# Antibody substitutions against the flagellar secretion chaperone FliS

The surface this antibody Fv covers on Bacillales FliS is mostly helical, with a short loop at one edge and a mix of aromatic, aliphatic and charged side chains.

Target: MAINNPYRTYQKQAVTTAKPEELTFMLYQGMVKFIRLSKMSLQNKNIEEAHSYNLRVQDILSELMVTLKQGNTIADHLLPIYDYMKYRLIEANLHKKLDLLEEVEGYAVELSETWSAAMKVNKTNN

Starting Fv: VH: EVQLVESGGGLVQPGGSLRLSCAASGYTFTSYQIHWVRQAPGKGLEWIGGIFPANGRTIFSPKFKGRFTISADTSKNTAYLQMNSLRAEDTAVYYCARGEYLYNFDYWGQGTLVTVSS VL: DIQMTQSPSSLSASVGDRVTITCRASSSEFVFSLHWYQQKPGKAPKLLIYSISKLQSGVPSRFSGSRSGTDFTLTISSLQPEDFATYYCQQLSSNITFGQGTKVEIK

Co-folded model of the target and the binder:
């Protein structure tokens, strides 16, 4: 039996019911969750589990890149950020670096908070 | 200590070219962006563009795309701004700045003056 | 090009005054984030506030940033003599652009 990928679960639910900007927010929330799980696994010296959660975050970043292309005018500036986060996560897996996971967690939290605030404000200009 | 030092400014004639350098030190060069911002005498700040040295990706203000190029040499911890077909309105102090992931610029050089004049 | 409208262009205030500077986005722009910089004459800009309201390390707590709708505000709660400077916002939206600047003069 294939292990359920929580990223795919988020994606499925978002596609059926959410506006594009809400889908992006849900993906950010998923990143924060899986980065934190990766950190916990690494702290407990469960390297395989830490790498698995890290790879899930990388998958979410790939989906964010696809989602942004669907009509957000900020894409030229967010795509490089996502690409850099993915680069740092790859380095974290290669070198088992907790501090790189903490760095990317910080980015994911700030992206999530900034997006949520911007989404709330900009909805009044339909 | 994080330091950015611009060089390569000077007097150039209209239609000419100039290459500016931004030497970075005191941090891991590939972990941050480098951006170029200019300021004409008595005027405000104008973003030109930037580079992610880790993968060489650049971004530009639409105003400068095509006339200016940005590059980096990670072996020298240095970024470059190549300016072509210079005009009098390109006269400015040119700053390089270190960028964090939301394009906030947390460290700046002291700037280098470019004067485009006959 | 679309730019932030920054106001006022200049102001004069006394030491101890509360100072408010505003950058306004076009209602048609999705502004993802905004940062504030201080620039003193002959010096490079200095980051004060990033991501709308987060205080940069080493910046006095009298500086704060906020957002209301399309208006982004820098506030200096009690103006000090060293706060004489020009202030710029920088938006992250469809483009990366600076406001026109606000010169703060101390009476």
């Amino acid at each position: 039996m294939a292990i359920n990928n929580p990223y795919r679960t988020y994606q499925k639910q978002a596609v059926t019911t959410a506006k594009p900007e809400e889908l992006t927010f849900m993906l950010y929330q998923g990143m924060v969750k899986f980065i934190r799980l990766s950190k916990m696994s690494l702290q407990n010296k469960n390297i395989e589990e830490a790498h698995s959660y890290n790879l899930r975050v990388q998958d979410i970043l790939s989906e964010l890149m696809v989602t942004l292309k669907q009509g957000n005018t900020i894409a030229d500036h967010l795509l490089p950020i996502y690409d850099y986060m993915k680069y740092r996560l790859i380095e974290a897996n290669l070198h088992k670096k907790l501090d790189l996971l903490e760095e990317v967690e910080g980015y994911a939290v700030e992206l999530s908070e900034t997006w949520s605030a911007a989404m709330k404000v900009n909805k009044t200009n339909n | 200590e994080v330091q950015l030092v611009e060089s390569g400014g000077g007097l150039v004639q209209p239609g000419g070219s100039l290459r500016l350098s931004c030497a970075a030190s005191g941090y891991t060069f590939t972990s941050y962006q480098i951006h170029w911002v200019r300021q004409a005498p008595g005027k405000g700040l104008e973003w030109i563009g930037g580079i992610f040295p880790a993968n060489g990706r650049t971004i530009f203000s639409p105003k400068f795309k095509g006339r200016f190029t940005i590059s980096a040499d990670t072996s020298k911890n240095t970024a470059y701004l190549q300016m072509n077909s210079l005009r009098a309105e390109d006269t400015a102090v040119y700053y390089c700045a270190r960028g964090e992931y939301l394009y906030n610029f947390d460290y700046w050089g002291q700037g280098t003056l470019v004067t485009v004049s006959s | 090009d679309i730019q932030m409208t920054q106001s006022p262009s200049s102001l004069s205030a006394s030491v101890g005054d509360r100072v408010t500077i505003t950058c306004r986005a076009s209602s048609s722009e999705f502004v993802f984030s905004l940062h504030w910089y201080q620039q003193k004459p002959g010096k490079a800009p200095k980051l004060l506030i990033y991501s709308i309201s987060k205080l940069q390390s080493g910046v006095p707590s009298r500086f704060s940033g906020s957002r209301s709708g399309t208006d982004f505000t820098l506030t200096i709660s009690s103006l000090q003599p060293e706060d004489f400077a020009t202030y710029y916002c920088q938006q992250l939206s469809s483009n990366i652009t600076f406001g026109q600047g606000t010169k703060v003069e101390i009476k």

All structures and binding changes here are computed, with nothing measured in the lab. Numbering runs sequentially along each chain, without an antibody scheme. Each design is compared with the parent, meaning the best design so far.

## Heavy-chain Y to V at position 101

The valine form is predicted to grip the target more tightly. In CDR-H3, tyrosine lies against target I81, Y107, E110 and L111 and hydrogen-bonds to E110. Valine gives up that bond and L111, while heavy-chain S31 gains a hydrogen bond to target R88. The ring may be an awkward fit, though the contacts don't settle it. V101 carries forward.

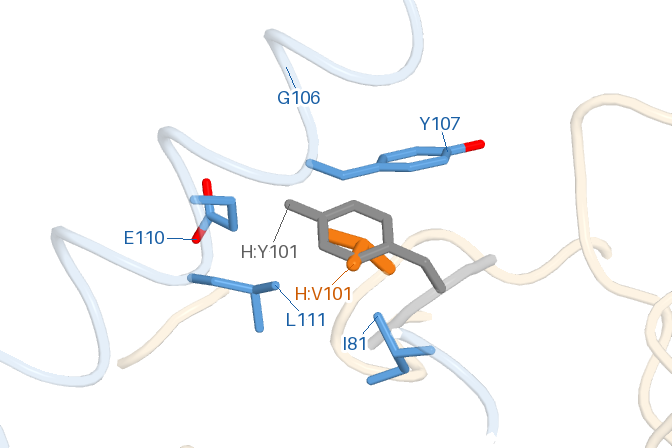
Heavy-chain Y to V at position 101 near target I81, Y107 and E110, with the old side chain gray, the new one orange and target residues blue. The close-ups each come from a single predicted structure, whose polar contacts are dashed; the discussion ignores those that don't recur across predictions.

## Light-chain F to S at position 32

With serine, predicted binding goes down sharply. The CDR-L1 phenylalanine sits against target L78, L111, T114 and W115, a largely nonpolar patch. The variant has no reliable docked structure, but a small polar side chain would plausibly leave this patch uncovered.

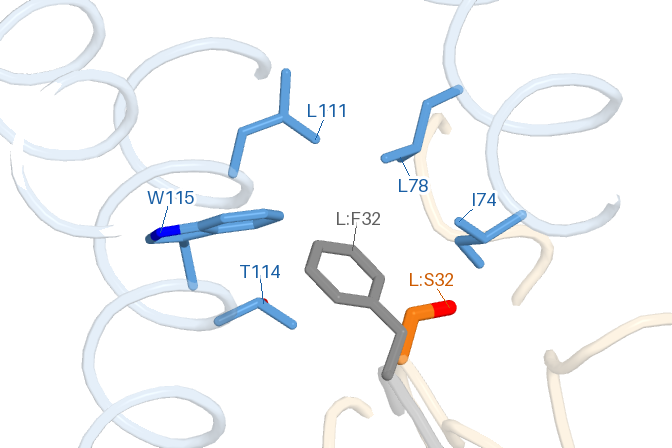
Light-chain F to S at position 32, overlaid on the parent's pose near target L78, L111 and W115.

## Light-chain F to N at position 32

For modelled binding, asparagine is highly detrimental. Again the Fv cannot be placed with confidence. An amide needs hydrogen-bond partners, so it is probably a poor replacement for a ring among these greasy side chains.

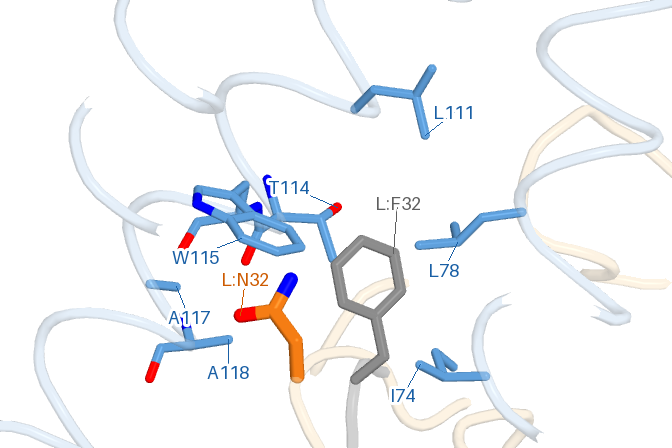
Light-chain F to N at position 32, overlaid on the parent's pose near target L111, T114 and W115.

## Heavy-chain S to R at position 31

Arginine appears to improve predicted binding. The CDR-H1 serine hydrogen-bonds to target R88 and, through its backbone, to Y84 and Y107. Arginine keeps only the Y107 bond but forms salt bridges with target D99 and E103. Reaching this acidic patch seems to outweigh sitting near the positive R88. R31 joins the parent.

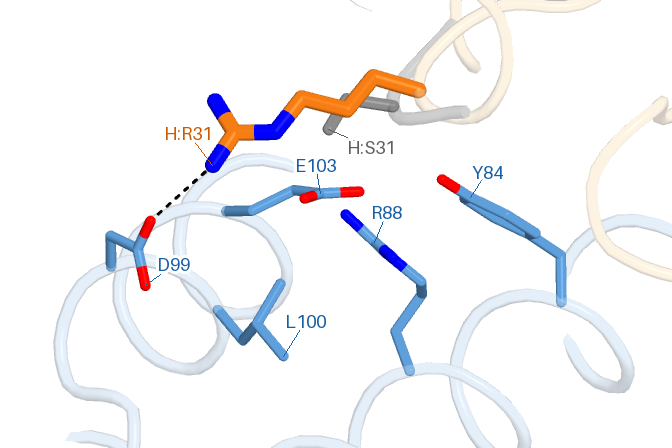
Heavy-chain S to R at position 31, with target R88, D99 and E103.

## Light-chain N to D at position 95

The aspartate form is expected to grip about as tightly. Both residues at this CDR-L3 position only graze target H77, so the added charge likely has little to act on. N95 stays.

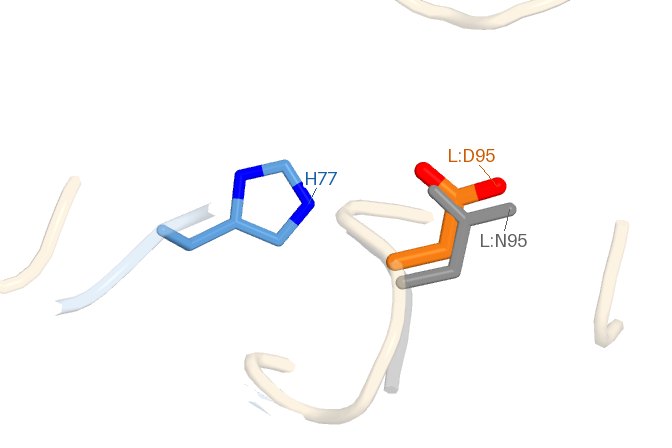
Light-chain N to D at position 95, with target H77.

## Heavy-chain F to L at position 52

With leucine, computed binding goes down. The CDR-H2 ring covers target P80, I81 and Y84, whereas leucine misses I81. Heavy-chain T30 loses its backbone bond to target Y84, and heavy-chain A54 loses hold of target Y87. Despite gains elsewhere, the broader ring seems to seat this region better.

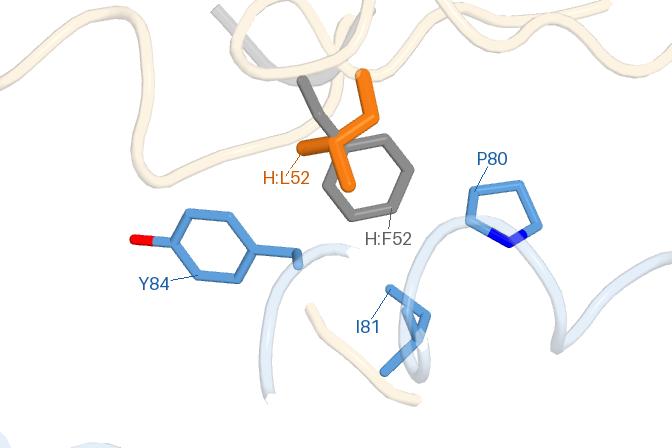
Heavy-chain F to L at position 52, with target P80, I81 and Y84.

## Light-chain F to Y at position 32

As far as predicted binding goes, tyrosine is detrimental. Both rings touch target I74, L78, L111, T114 and W115, but heavy-chain W47 loses target H77 and heavy-chain A54 loses a backbone bond to target Y87. The hydroxyl may be costly to bury in this nonpolar site.

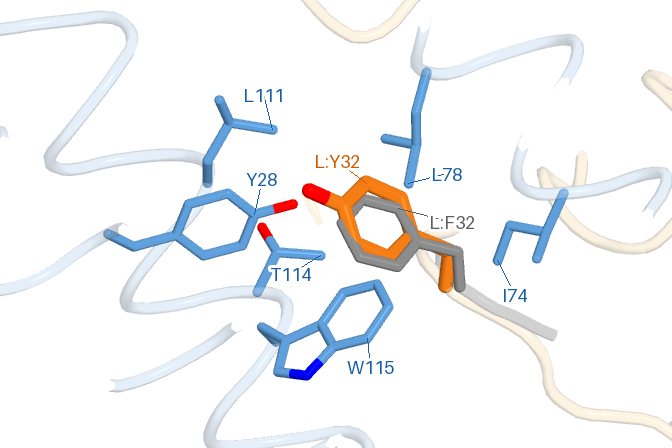
Light-chain F to Y at position 32, with target Y28, L78 and W115.

## Light-chain F to K at position 32

Lysine appears to impair modelled binding severely. Of the ring's target partners, only W115 remains. Light-chain L92 and S94 also lose target H77 and T73, respectively. Lysine has length, but its charge is presumably unwelcome here.

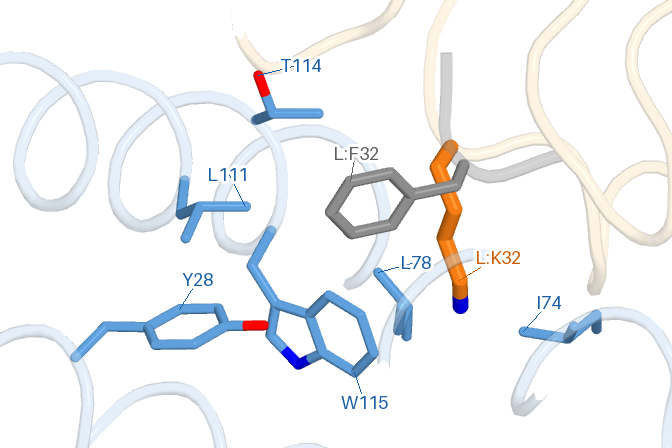
Light-chain F to K at position 32, with target L78, L111 and W115.

## Light-chain F to Y at position 30

The tyrosine form is predicted to grip less tightly. This CDR-L1 phenylalanine rests on target W115, A118 and N122, while tyrosine keeps only A118. The hydroxyl may shift the ring off the tryptophan.

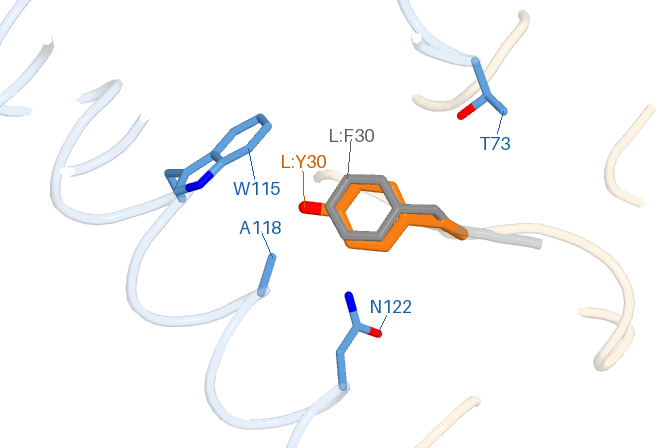
Light-chain F to Y at position 30, with target W115, A118 and N122.

## Light-chain I to Q at position 96

With glutamine, computed binding more or less stays put. The CDR-L3 isoleucine leans on target H77, and glutamine finds no consistent partner, suggesting that this contact contributes little. I96 stays.

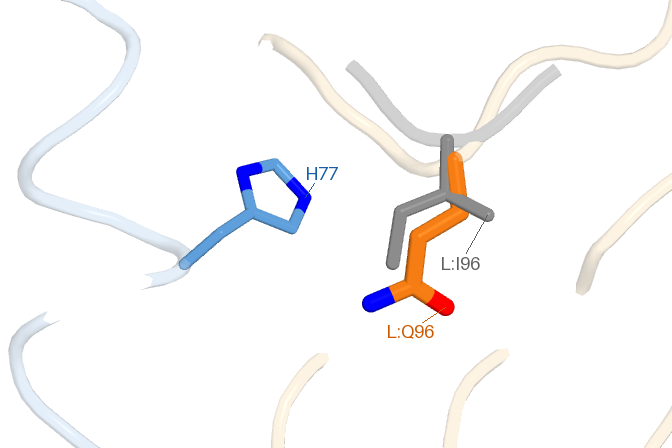
Light-chain I to Q at position 96, with target H77.

## Light-chain F to L at position 32

For predicted binding, leucine is roughly neutral. It keeps target T114 and W115 while losing I74, L78 and L111. Set beside the polar replacements, this suggests that a sizeable, purely nonpolar side chain matters more than aromaticity. F32 stays.

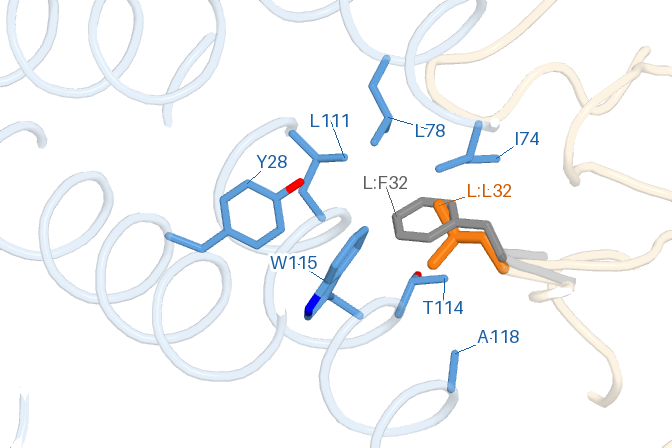
Light-chain F to L at position 32, with target T114 and W115.

## Light-chain F to S at position 32, with heavy-chain R31

Serine appears to impair predicted binding heavily on this parent too. It leaves the nonpolar patch and hydrogen-bonds to target H77. Other contacts rearrange, including heavy-chain V101 losing target E110. The new bond apparently cannot replace the lost packing.

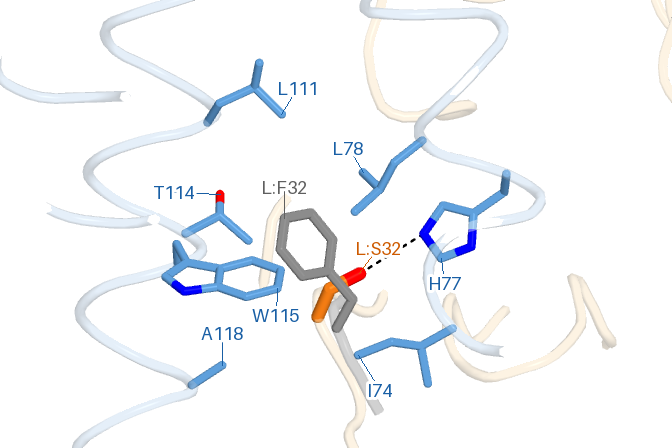
Light-chain F to S at position 32, with target H77, L78 and W115.

## Heavy-chain L to Y at position 102

The tyrosine form is expected to grip far less tightly. The CDR-H3 leucine lies against target E110 and T114. No dependable complex emerges with tyrosine, so crowding by the larger, rigid ring is only a guess.

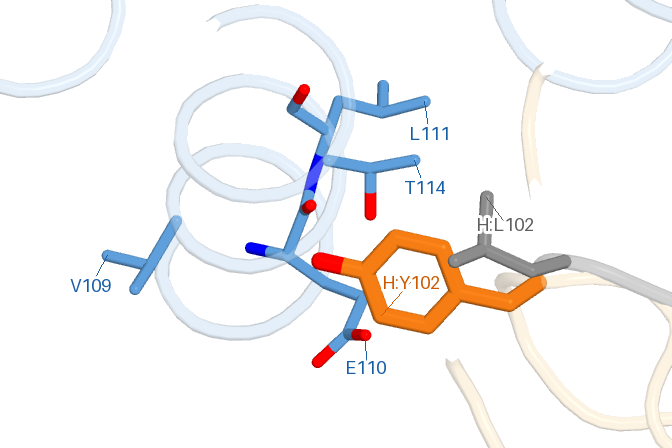
Heavy-chain L to Y at position 102, overlaid on the parent's pose near target E110 and T114.

## Heavy-chain V to R at position 101

With arginine, modelled binding goes up. It keeps valine's contacts with target Y107 and E110 and extends to G106. Heavy-chain L102 also gains target L111, and heavy-chain T30 gains a backbone bond to target R88. Smallness alone therefore cannot explain this position, where a flexible chain may follow the helix better than the original ring. Nearby E110 could favor the positive charge, although no salt bridge appears here. R101 carries forward.

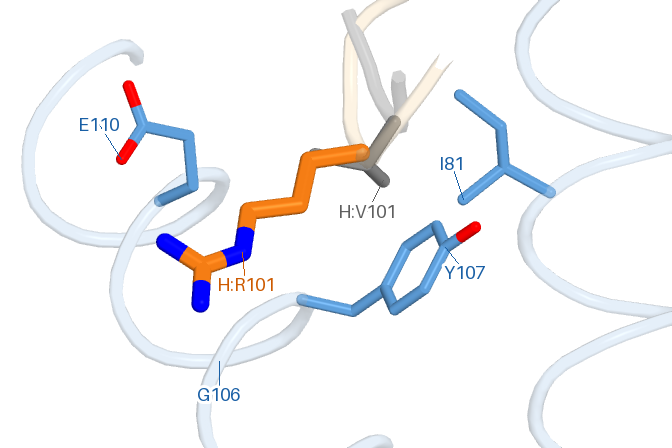
Heavy-chain V to R at position 101, with target G106, Y107 and E110.

## Heavy-chain R to H at position 31

As far as computed binding goes, histidine is about neutral. It gives up the salt bridge to target D99 but touches D99, L100 and E103, and replaces the like-charge encounter with target R88 with a hydrogen bond. Reaching the patch may matter more than carrying a full charge. R31 stays.

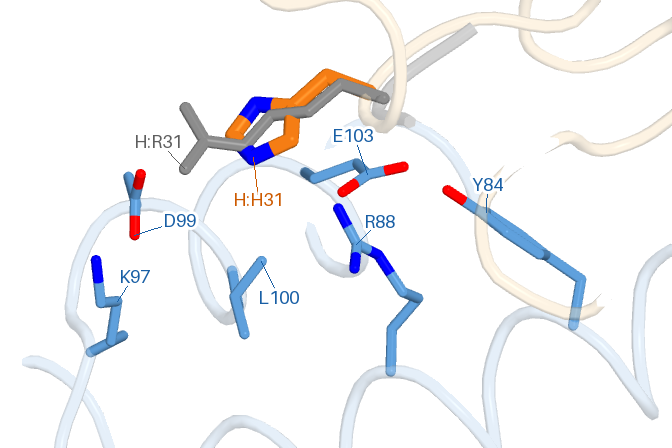
Heavy-chain R to H at position 31, with target R88, D99, L100 and E103.

## Light-chain S to D at position 93

Aspartate appears to have little effect on predicted binding. The CDR-L3 serine skims target I74 and H77, and aspartate skims only H77. Heavy-chain R101 gains a salt bridge to target E110 while light-chain K54 loses one, possibly an even trade. S93 stays.

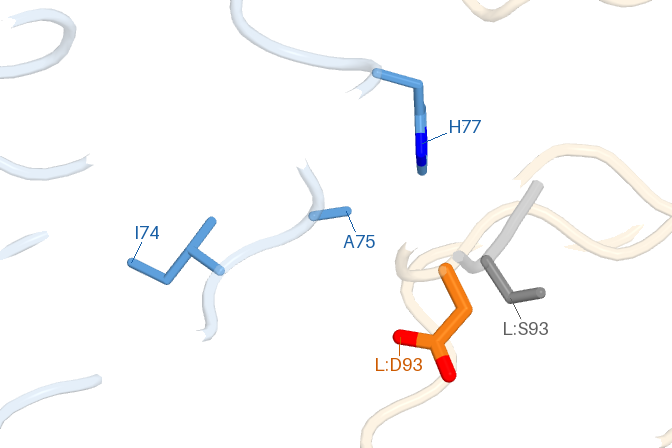
Light-chain S to D at position 93, with target I74 and H77.

## What FliS wants from a binder

The best design carries heavy-chain S to R at position 31 and Y to R at position 101, the latter by way of valine. It has a confidently modelled interface and is predicted to bind far better than the start.

Final Fv: VH: EVQLVESGGGLVQPGGSLRLSCAASGYTFTRYQIHWVRQAPGKGLEWIGGIFPANGRTIFSPKFKGRFTISADTSKNTAYLQMNSLRAEDTAVYYCARGERLYNFDYWGQGTLVTVSS VL: DIQMTQSPSSLSASVGDRVTITCRASSSEFVFSLHWYQQKPGKAPKLLIYSISKLQSGVPSRFSGSRSGTDFTLTISSLQPEDFATYYCQQLSSNITFGQGTKVEIK

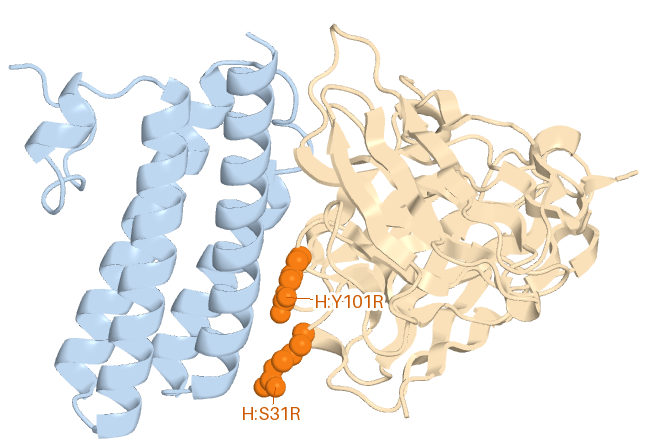
The final complex, with the target pale blue, the Fv pale orange and the side chains that differ from the start as orange spheres.

The predictions favor nonpolar cover at the core: phenylalanine or leucine at light-chain 32 against target T114 and W115, phenylalanine at light-chain 30 beside W115 and A118, and phenylalanine at heavy-chain 52 over target P80, I81 and Y84. Heavy-chain 102 prefers leucine to tyrosine.

Near the acidic residues, they favor reach: arginine or histidine at heavy-chain 31 toward target D99 and E103, and arginine at heavy-chain 101 along target G106, Y107 and E110. Light-chain 93, 95 and 96 tolerate the polar substitutions tried, without predicted gain.

The changes to avoid, on these predictions, are polar or charged side chains at light-chain 32, leucine at heavy-chain 52, and tyrosine at light-chain 30 and 32 or heavy-chain 101 and 102.